# Minibinder design against a Parasutterella conserved domain protein

Target, a conserved domain protein from Parasutterella: MIRPYIIDPLESSSIHLDLTLVQSGILSRLVNLYFLFGGPFSFGQALSQISVDENLSTTEELERVLGWYFNEDGNGLYQPSAMLRNCAKETFPGKENQ

Starting binder: SANMPPEEALAAIKDEEEFEELVDEAEVSPADAEYLRSLRDQLLDAIENGAPEEVINAIFYKIYKILMEHLQLAEKRRQQ

Predicted structure:
């Protein structure tokens, strides 16, 4: 018996299908940072959250994930883009998703 | 400044004028400048209060990594 495959309306699983394991891990950590911090975060805060060593390739992946899924304001703070919020509506239930 | 070794960087971070020159050279966002200043305050406080070396190093390497990464990015932009 094959279990039915339900496409998540938040598309969080489809986002991870488009990403490498490193990129998926970074995205998950950035989402966690956003909720634990309680709002937008800076690049340096993101770098501190995801980095346990000085791997430059990890920094490049951080820049890619930020560019794909977050918007930067005029002060250098990142928040989830409209695209990410729409793909993960159960994670981001704010008025901007409505 | 993008290839500054850690011991040289520590001395520069501890000196307020040199630190602010690094922040300016790194062309960091206003949010990151504020974060770096807060981390520097924590570093100086940890040193003054005689915190364990691993605590001091943890704070230092947060500052160092952010500064060096931004200095490298700023140098890249100037070469374009």
């Amino acid at each position: 018996m094959i279990r039915p495959y339900i496409i998540d309306p938040l598309e969080s699983s489809s986002i991870h299908l488009d990403l490498t394991l490193v990129q998926s891990g970074i995205l998950s950590r950035l989402v966690n940072l956003y909720f634990l911090f309680g709002g937008p975060f800076s690049f340096g805060q993101a770098l501190s959250q995801i980095s346990v060593d000085e791997n430059l390739s990890t920094t490049e992946e951080l820049e890619r994930v930020l560019g794909w899924y977050f918007n930067e304001d005029g002060n250098g703070l990142y928040q989830p883009s409209a695209m990410l919020r729409n793909c993960a509506k159960e994670t981001f239930p704010g008025k901007e998703n409505q | 400044s993008a290839n500054m070794p850690p011991e040289e960087a520590l001395a520069a971070i501890k000196d307020e004028e040199e630190f602010e020159e690094l922040v300016d050279e790194a062309e960091v966002s206003p949010a990151d400048a504020e974060y770096l200043r807060s981390l520097r305050d924590q570093l100086l406080d940890a040193i003054e209060n005689g915190a364990p070396e691993e605590v001091i190093n943890a704070i230092f390497y947060k500052i160092y990594k952010i500064l060096m990464e931004h200095l490298q990015l700023a140098e890249k932009r100037r070469q374009q």

All structures and mutation effects described here were computed, not measured.

## Helices 3 and 4 against the target

Variant K62Q+I66T was predicted to lower affinity. On binder helix 4, I66 had rested against target G44, while K62 grazed target S48. The candidate had no reliable pose, perhaps because the smaller, polar threonine covered the glycine poorly, although neither mutation was tried alone. The starting design remained the incumbent, the best design so far.

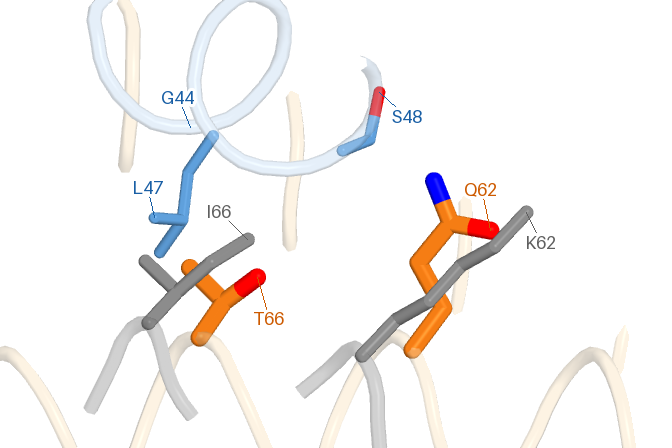
K62Q+I66T near target G44, L47 and S48, with old side chains in gray, new ones in orange and target residues in blue. Dashes in these pictures mark polar contacts in a single prediction; only those that persist from model to model count as bonds in the text.

A31L+D32S in the binder was expected to lower affinity sharply. On helix 3, A31 had made a backbone-to-backbone hydrogen bond with target N75 and touched target L77. Binder D32 had hydrogen-bonded to target S42 and the G44 backbone while leaning on target F43. The candidate could not be placed confidently; leucine may have been too bulky, or serine too short.

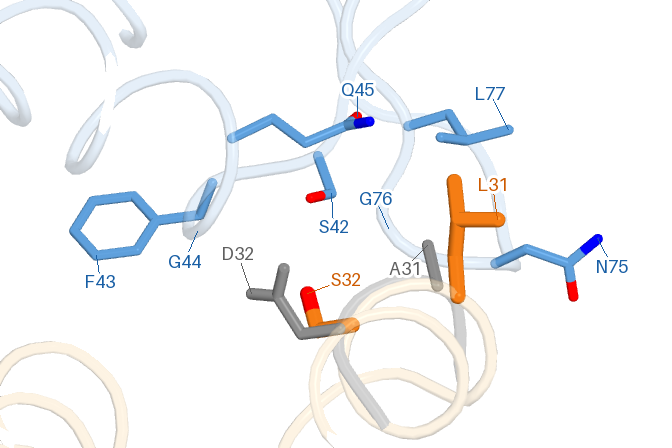
A31L+D32S overlaid on the incumbent's pose, near target S42, G44, N75 and L77.

At first pass, E34Q+D41K seemed to help predicted binding. Neither helix 3 position held a steady target contact before or after, so contacts did not explain the gain. The pair made the binder less negative, which may have suited an acidic target. Both mutations were carried forward in the new incumbent.

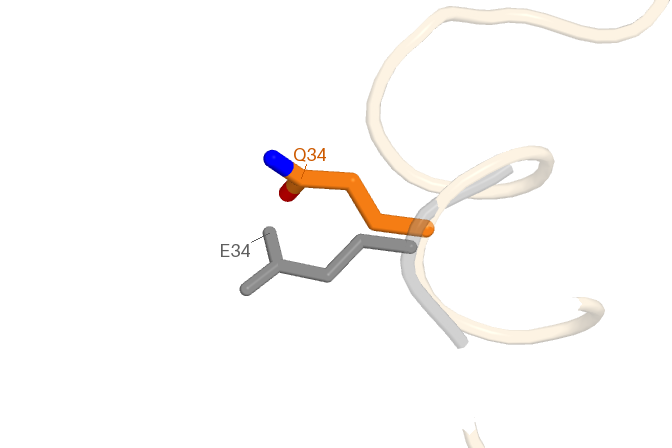
E34Q, with no target residue near enough to be drawn.

Following A31Y+E69Y, the modelled complex showed severely impaired binding. Binder A31 had fitted against target strand residues G76 and L77. On binder helix 4, E69 had lain against target L47, L56 and T59, hydrogen-bonding to the last. Either new aromatic ring could have crowded its site, but no dependable pose emerged to show which, and the pair was dropped.

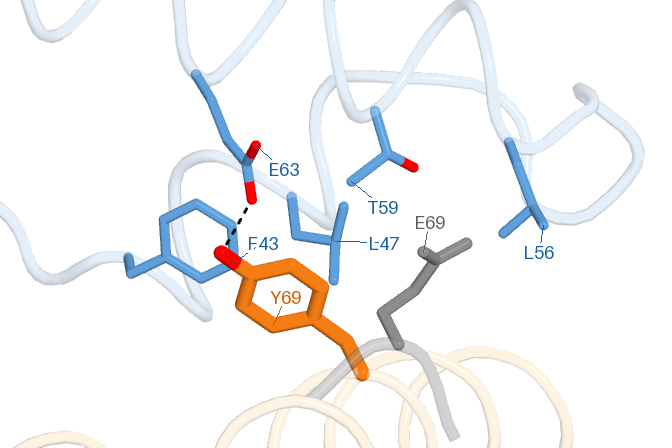
E69Y beside target F43, L47, L56, T59 and E63.

The predicted outcome of D32Y was a greatly destabilized complex. The binder's aspartate had bonded to target S42 and the G44 backbone at the start of a target helix, where exposed backbone amides generally welcome a negative charge. Tyrosine, large and neutral, probably could not cap the helix in that way. This mutation alone left the binding mode uncertain and was discarded.

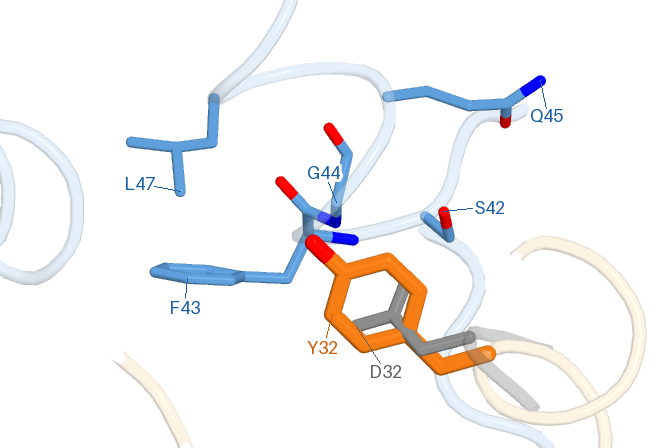
D32Y superimposed on the incumbent's pose, near target S42, F43, G44 and Q45.

With A31L+D32R in place, the binder was predicted to fall far short of the incumbent. No trustworthy pose replaced the contacts of binder A31 with target N75 to L77, or of binder D32 with target S42 to G44. Arginine's length and positive charge were plausibly a poor match for the start of a helix, though the leucine may also have contributed.

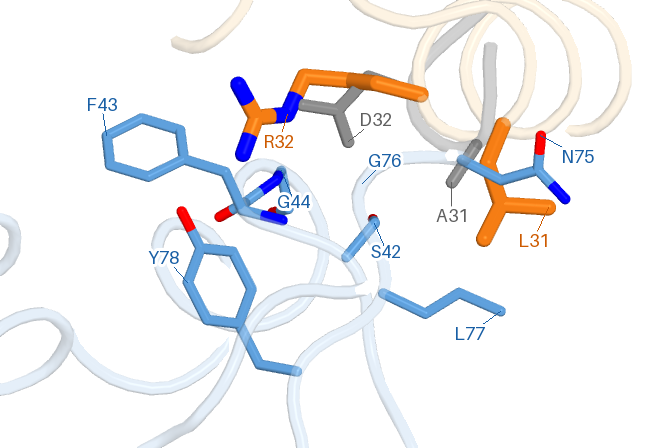
A31L+D32R laid over the incumbent's pose, near target S42, F43, G44, N75 and L77.

Variant K62S+K65S was predicted to be strongly affinity-lowering and was set aside. On helix 4, K62 had only brushed target S48, but K65 had lain along target L47 and hydrogen-bonded to the backbone of target D53. Serine has neither lysine's reach nor its charge, which may explain why the candidate found no convincing placement.

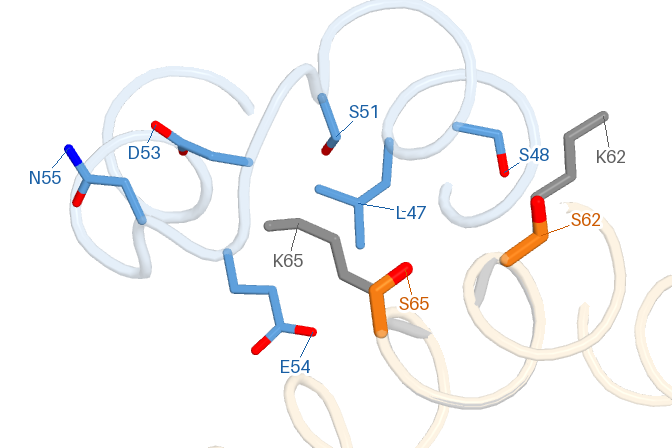
K62S+K65S overlaid on the incumbent's pose, near target L47, S48, S51 and D53.

D32N+L73F was expected to weaken affinity greatly, and the incumbent stood. Asparagine kept the shape of binder D32 but removed the charge facing target S42 and G44. Phenylalanine enlarged binder L73, a helix 4 residue in faint contact with target T59 and E63. Loss of the charge was a plausible cause, but the pose was unresolved and the two effects could not be separated.

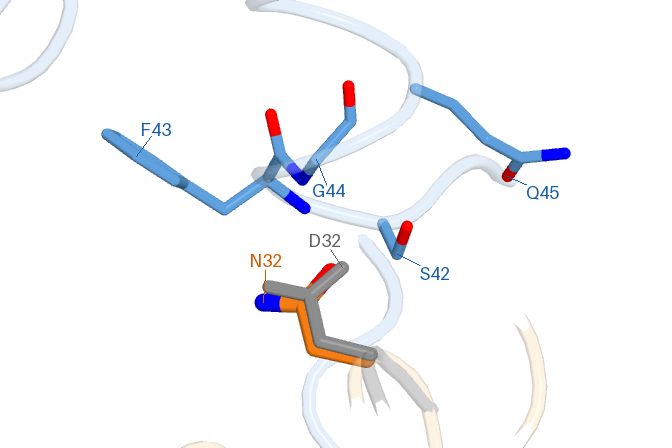
D32N superimposed on the incumbent's pose, near target S42, F43, G44 and Q45.

## Binder position 35 and the target helix around G44

A first look at Y35S+Y64F suggested heavy damage to predicted binding. On binder helix 3, Y35 had covered target G44 and Q45 and hydrogen-bonded to target S48, whereas Y64 on helix 4 had merely skimmed target E54. The candidate lacked a credible pose and was rejected, with loss of the ring at position 35 the likelier cause.

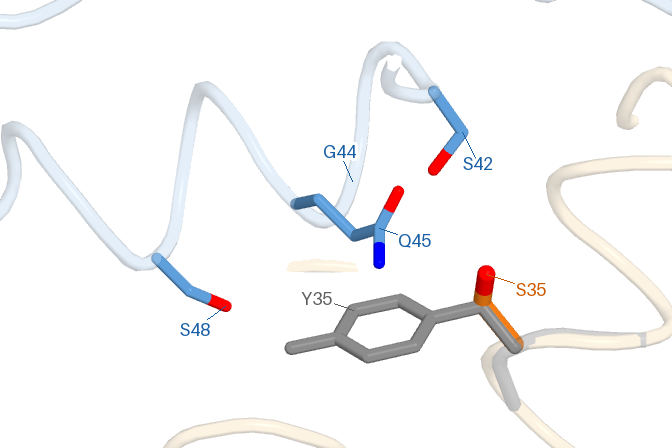
Y35S laid over the incumbent's pose, near target S42, G44, Q45 and S48.

Following Y35T+K76R, the complex showed much poorer computed binding. Threonine replaced the binder ring that had lain over target G44 and Q45. Arginine preserved the positive charge of binder K76, which had sat late in helix 4, just within reach of target E60. No reliable arrangement was found, and neither mutation was kept.

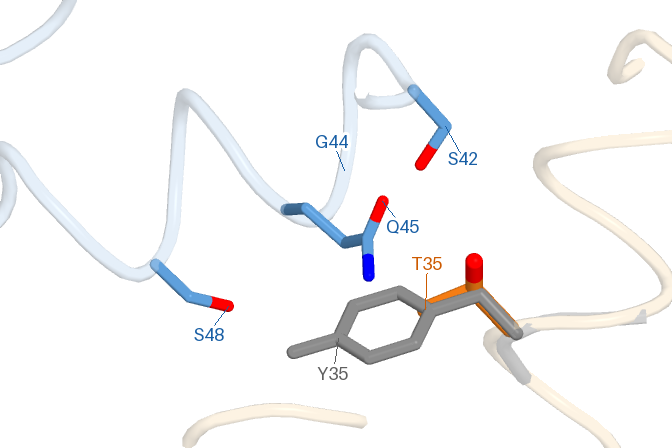
Y35T overlaid on the incumbent's pose, near target S42, G44, Q45 and S48.

The computed outcome of Y35T alone was a large loss of complex stability. The pose was again uncertain, so this mutation did not need K76R to do harm. Glycine leaves an open patch on a helix, and a broad tyrosine ring probably covered target G44 in a way that threonine or serine could not. The incumbent retained Y35.

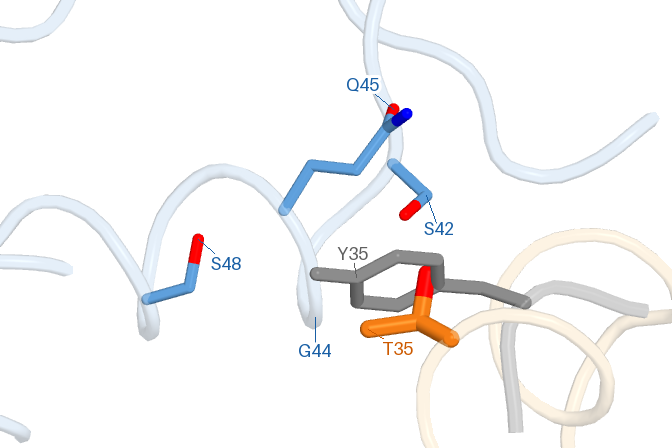
Y35T beside target S42, G44, Q45 and S48.

## Helix 4 and the target surface around L47, V52 and L56

With E69V in place, the binder was predicted to outbind the incumbent by a wide margin. Glutamate had contacted target L47 and L56 and hydrogen-bonded to target T59; valine instead nestled against target L47 and V52. Binder K65 gained hydrogen bonds to the backbones of target L47 and I50, while binder Y35 lost its bond to target S48. A compact nonpolar group probably suited this greasy patch better than a carboxylate, which is costly to bury. E69V was carried forward.

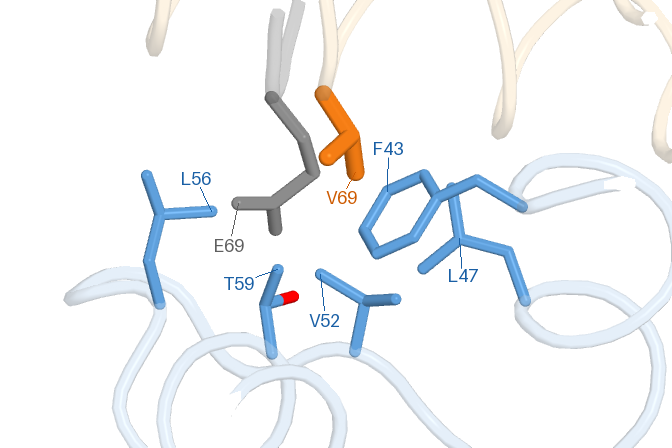
E69V among target F43, L47, V52, L56 and T59.

Variant K62E+L73Y was computed to be affinity-lowering. Binder position 62 still only grazed target S48. Binder L73 had lightly touched target L56 and E63, whereas tyrosine pressed against target L56, T59 and E63 and hydrogen-bonded to the last. However, binder K76 lost its salt bridge with target E60. That loss, or the added negative charge, may have outweighed the new contacts, and the pair was dropped.

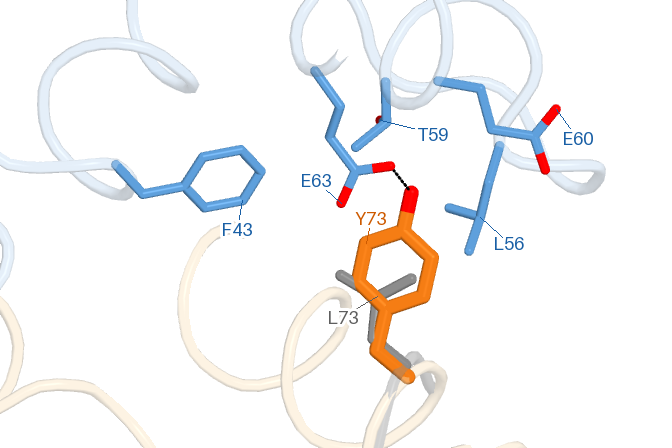
L73Y beside target F43, L56, T59, E60 and E63.

Y61F+V69L in the binder was expected to lower affinity steeply. Position 61 on helix 4 had no lasting target contact in either form. Leucine met target F43 and T59 instead of valine's partners, L47 and V52. Binder K65 lost its bonds to the target backbone and binder D32 lost contact with target F43, although binder Y35 regained its bond to target S48. The larger side chain may have shifted the fit, and the incumbent stayed.

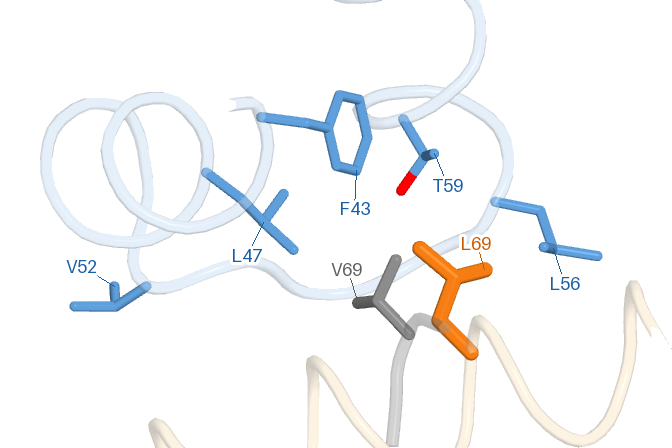
V69L among target F43, L47, V52, L56 and T59.

On a quick pass, V69M seemed to hurt predicted binding badly. Methionine made only glancing contact with target L47, E54 and T59, in place of valine's packing against L47 and V52. Binder K65 gave up target V52 and its bond to the target I50 backbone, and met target E54 instead. This single mutation suggested that the site needed compactness as well as nonpolar character. Valine was retained.

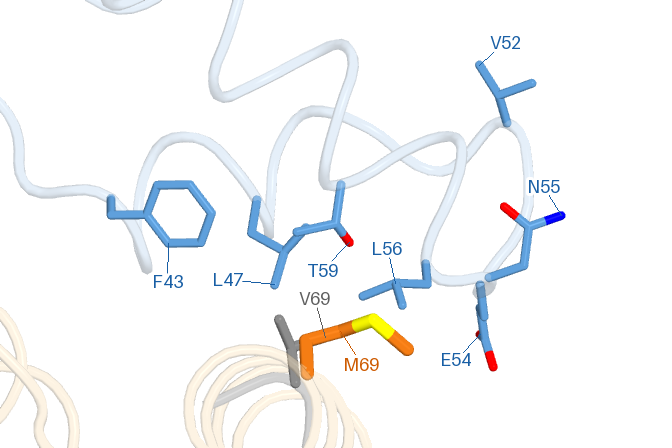
V69M near target L47, V52, E54, L56 and T59.

## Binder residues around the target's S42 to V52 stretch

Following Y35R, the modelled complex showed greatly impaired binding. The binder's tyrosine had still rested on target G44 and Q45, even without its hydrogen bond to target S48, and arginine yielded no clear pose. Together with the serine and threonine candidates, this pointed to the aromatic ring as the useful feature, more than length or hydrogen bonding. The mutation was discarded.

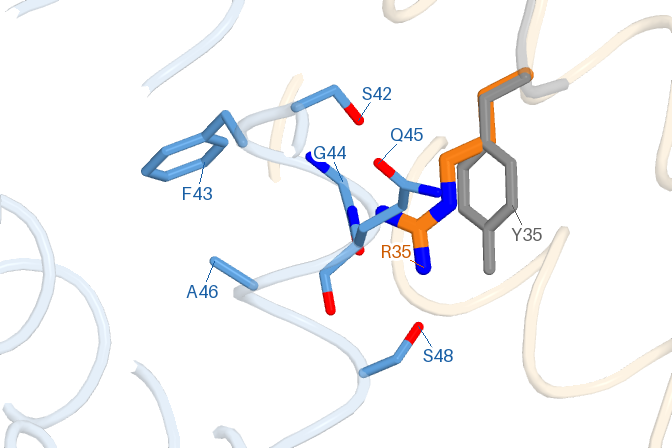
Y35R superimposed on the incumbent's pose, near target G44, Q45, A46 and S48.

The predicted outcome of K14L+H70S was a more stable complex. Position 14, on binder helix 1, made no steady target contact either way. On helix 4, H70 had leaned on target F43, while serine had no persistent partner. Binder L73 now settled against target L56 and E63, and binder D32 lost its contact with target F43. Removing the histidine may have let helix 4 seat better, but neither mutation was isolated. Both entered the incumbent.

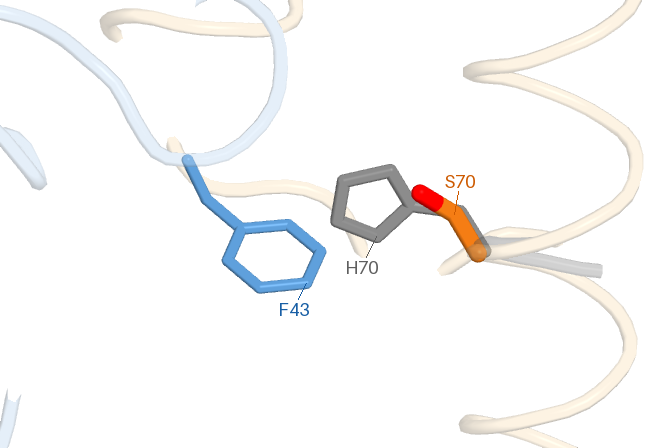
H70S beside target F43.

With D32N+K65L in place, the binder was predicted to underperform the incumbent severely. Binder D32 had bonded to target S42 and G44, while binder K65 had bonded to the backbones of target L47 and I50 and lain against target L47 and V52. Leucine could offer packing but no side-chain hydrogen bonds, and asparagine lacked the charge. Either loss might account for the uncertain pose.

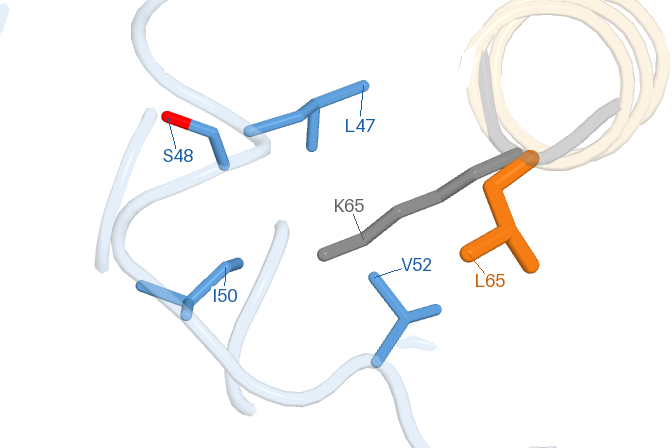
K65L overlaid on the incumbent's pose, near target L47, S48, I50 and V52.

Variant D32L+K65M was predicted to reduce affinity drastically. Leucine could not reproduce the bonds from binder D32 to target S42 and G44. Methionine resembled lysine's stalk but lacked the amine that had reached the backbones of target L47 and I50. No dependable pose emerged, suggesting that similar size could not replace polar chemistry at one or both sites. The incumbent was unchanged.

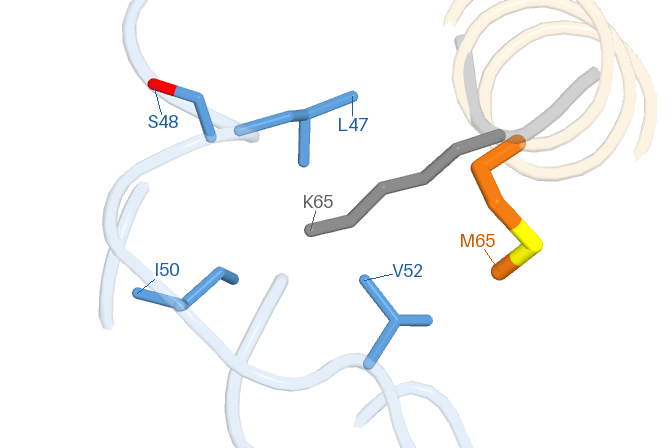
K65M laid over the incumbent's pose, near target L47, S48, I50 and V52.

## The whole interface

The best design overall carried K14L+E34Q+D41K+E69V+H70S. Its interface was modelled with confidence, and it was predicted to bind far better than the starting design.

Final binder: SANMPPEEALAAILDEEEFEELVDEAEVSPADAQYLRSLRKQLLDAIENGAPEEVINAIFYKIYKILMVSLQLAEKRRQQ

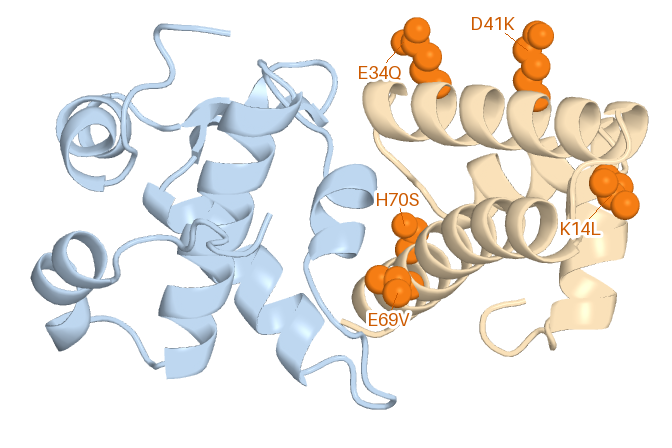
The whole final complex, with the target in pale blue, the binder in pale orange and side chains that differ from the start as orange spheres.

On binder helix 3, the predictions favored aspartate at position 32, bonded to target S42 and the G44 backbone, and tyrosine at 35, covering target G44 and Q45. Beside them, binder P30 and A31 met target N75, with A31 also against target G76 and L77. A small residue at 31 looked prudent, although larger ones were tried only alongside other mutations.

On binder helix 4, they favored a compact valine at 69 against target L47, V52 and L56. Lysine at 65, changed only in pairs, appeared useful for reaching the target backbone. Binder I66 covered target G44, binder Q72 touched target L56, binder L73 lay against target F43, L56 and E63, and binder K76 formed a salt bridge with target E60. A less acidic binder surface may also have helped.

The predictions argued against replacing binder D32, removing the ring at 35, stripping the amine from 65, or putting a long or charged side chain at 69.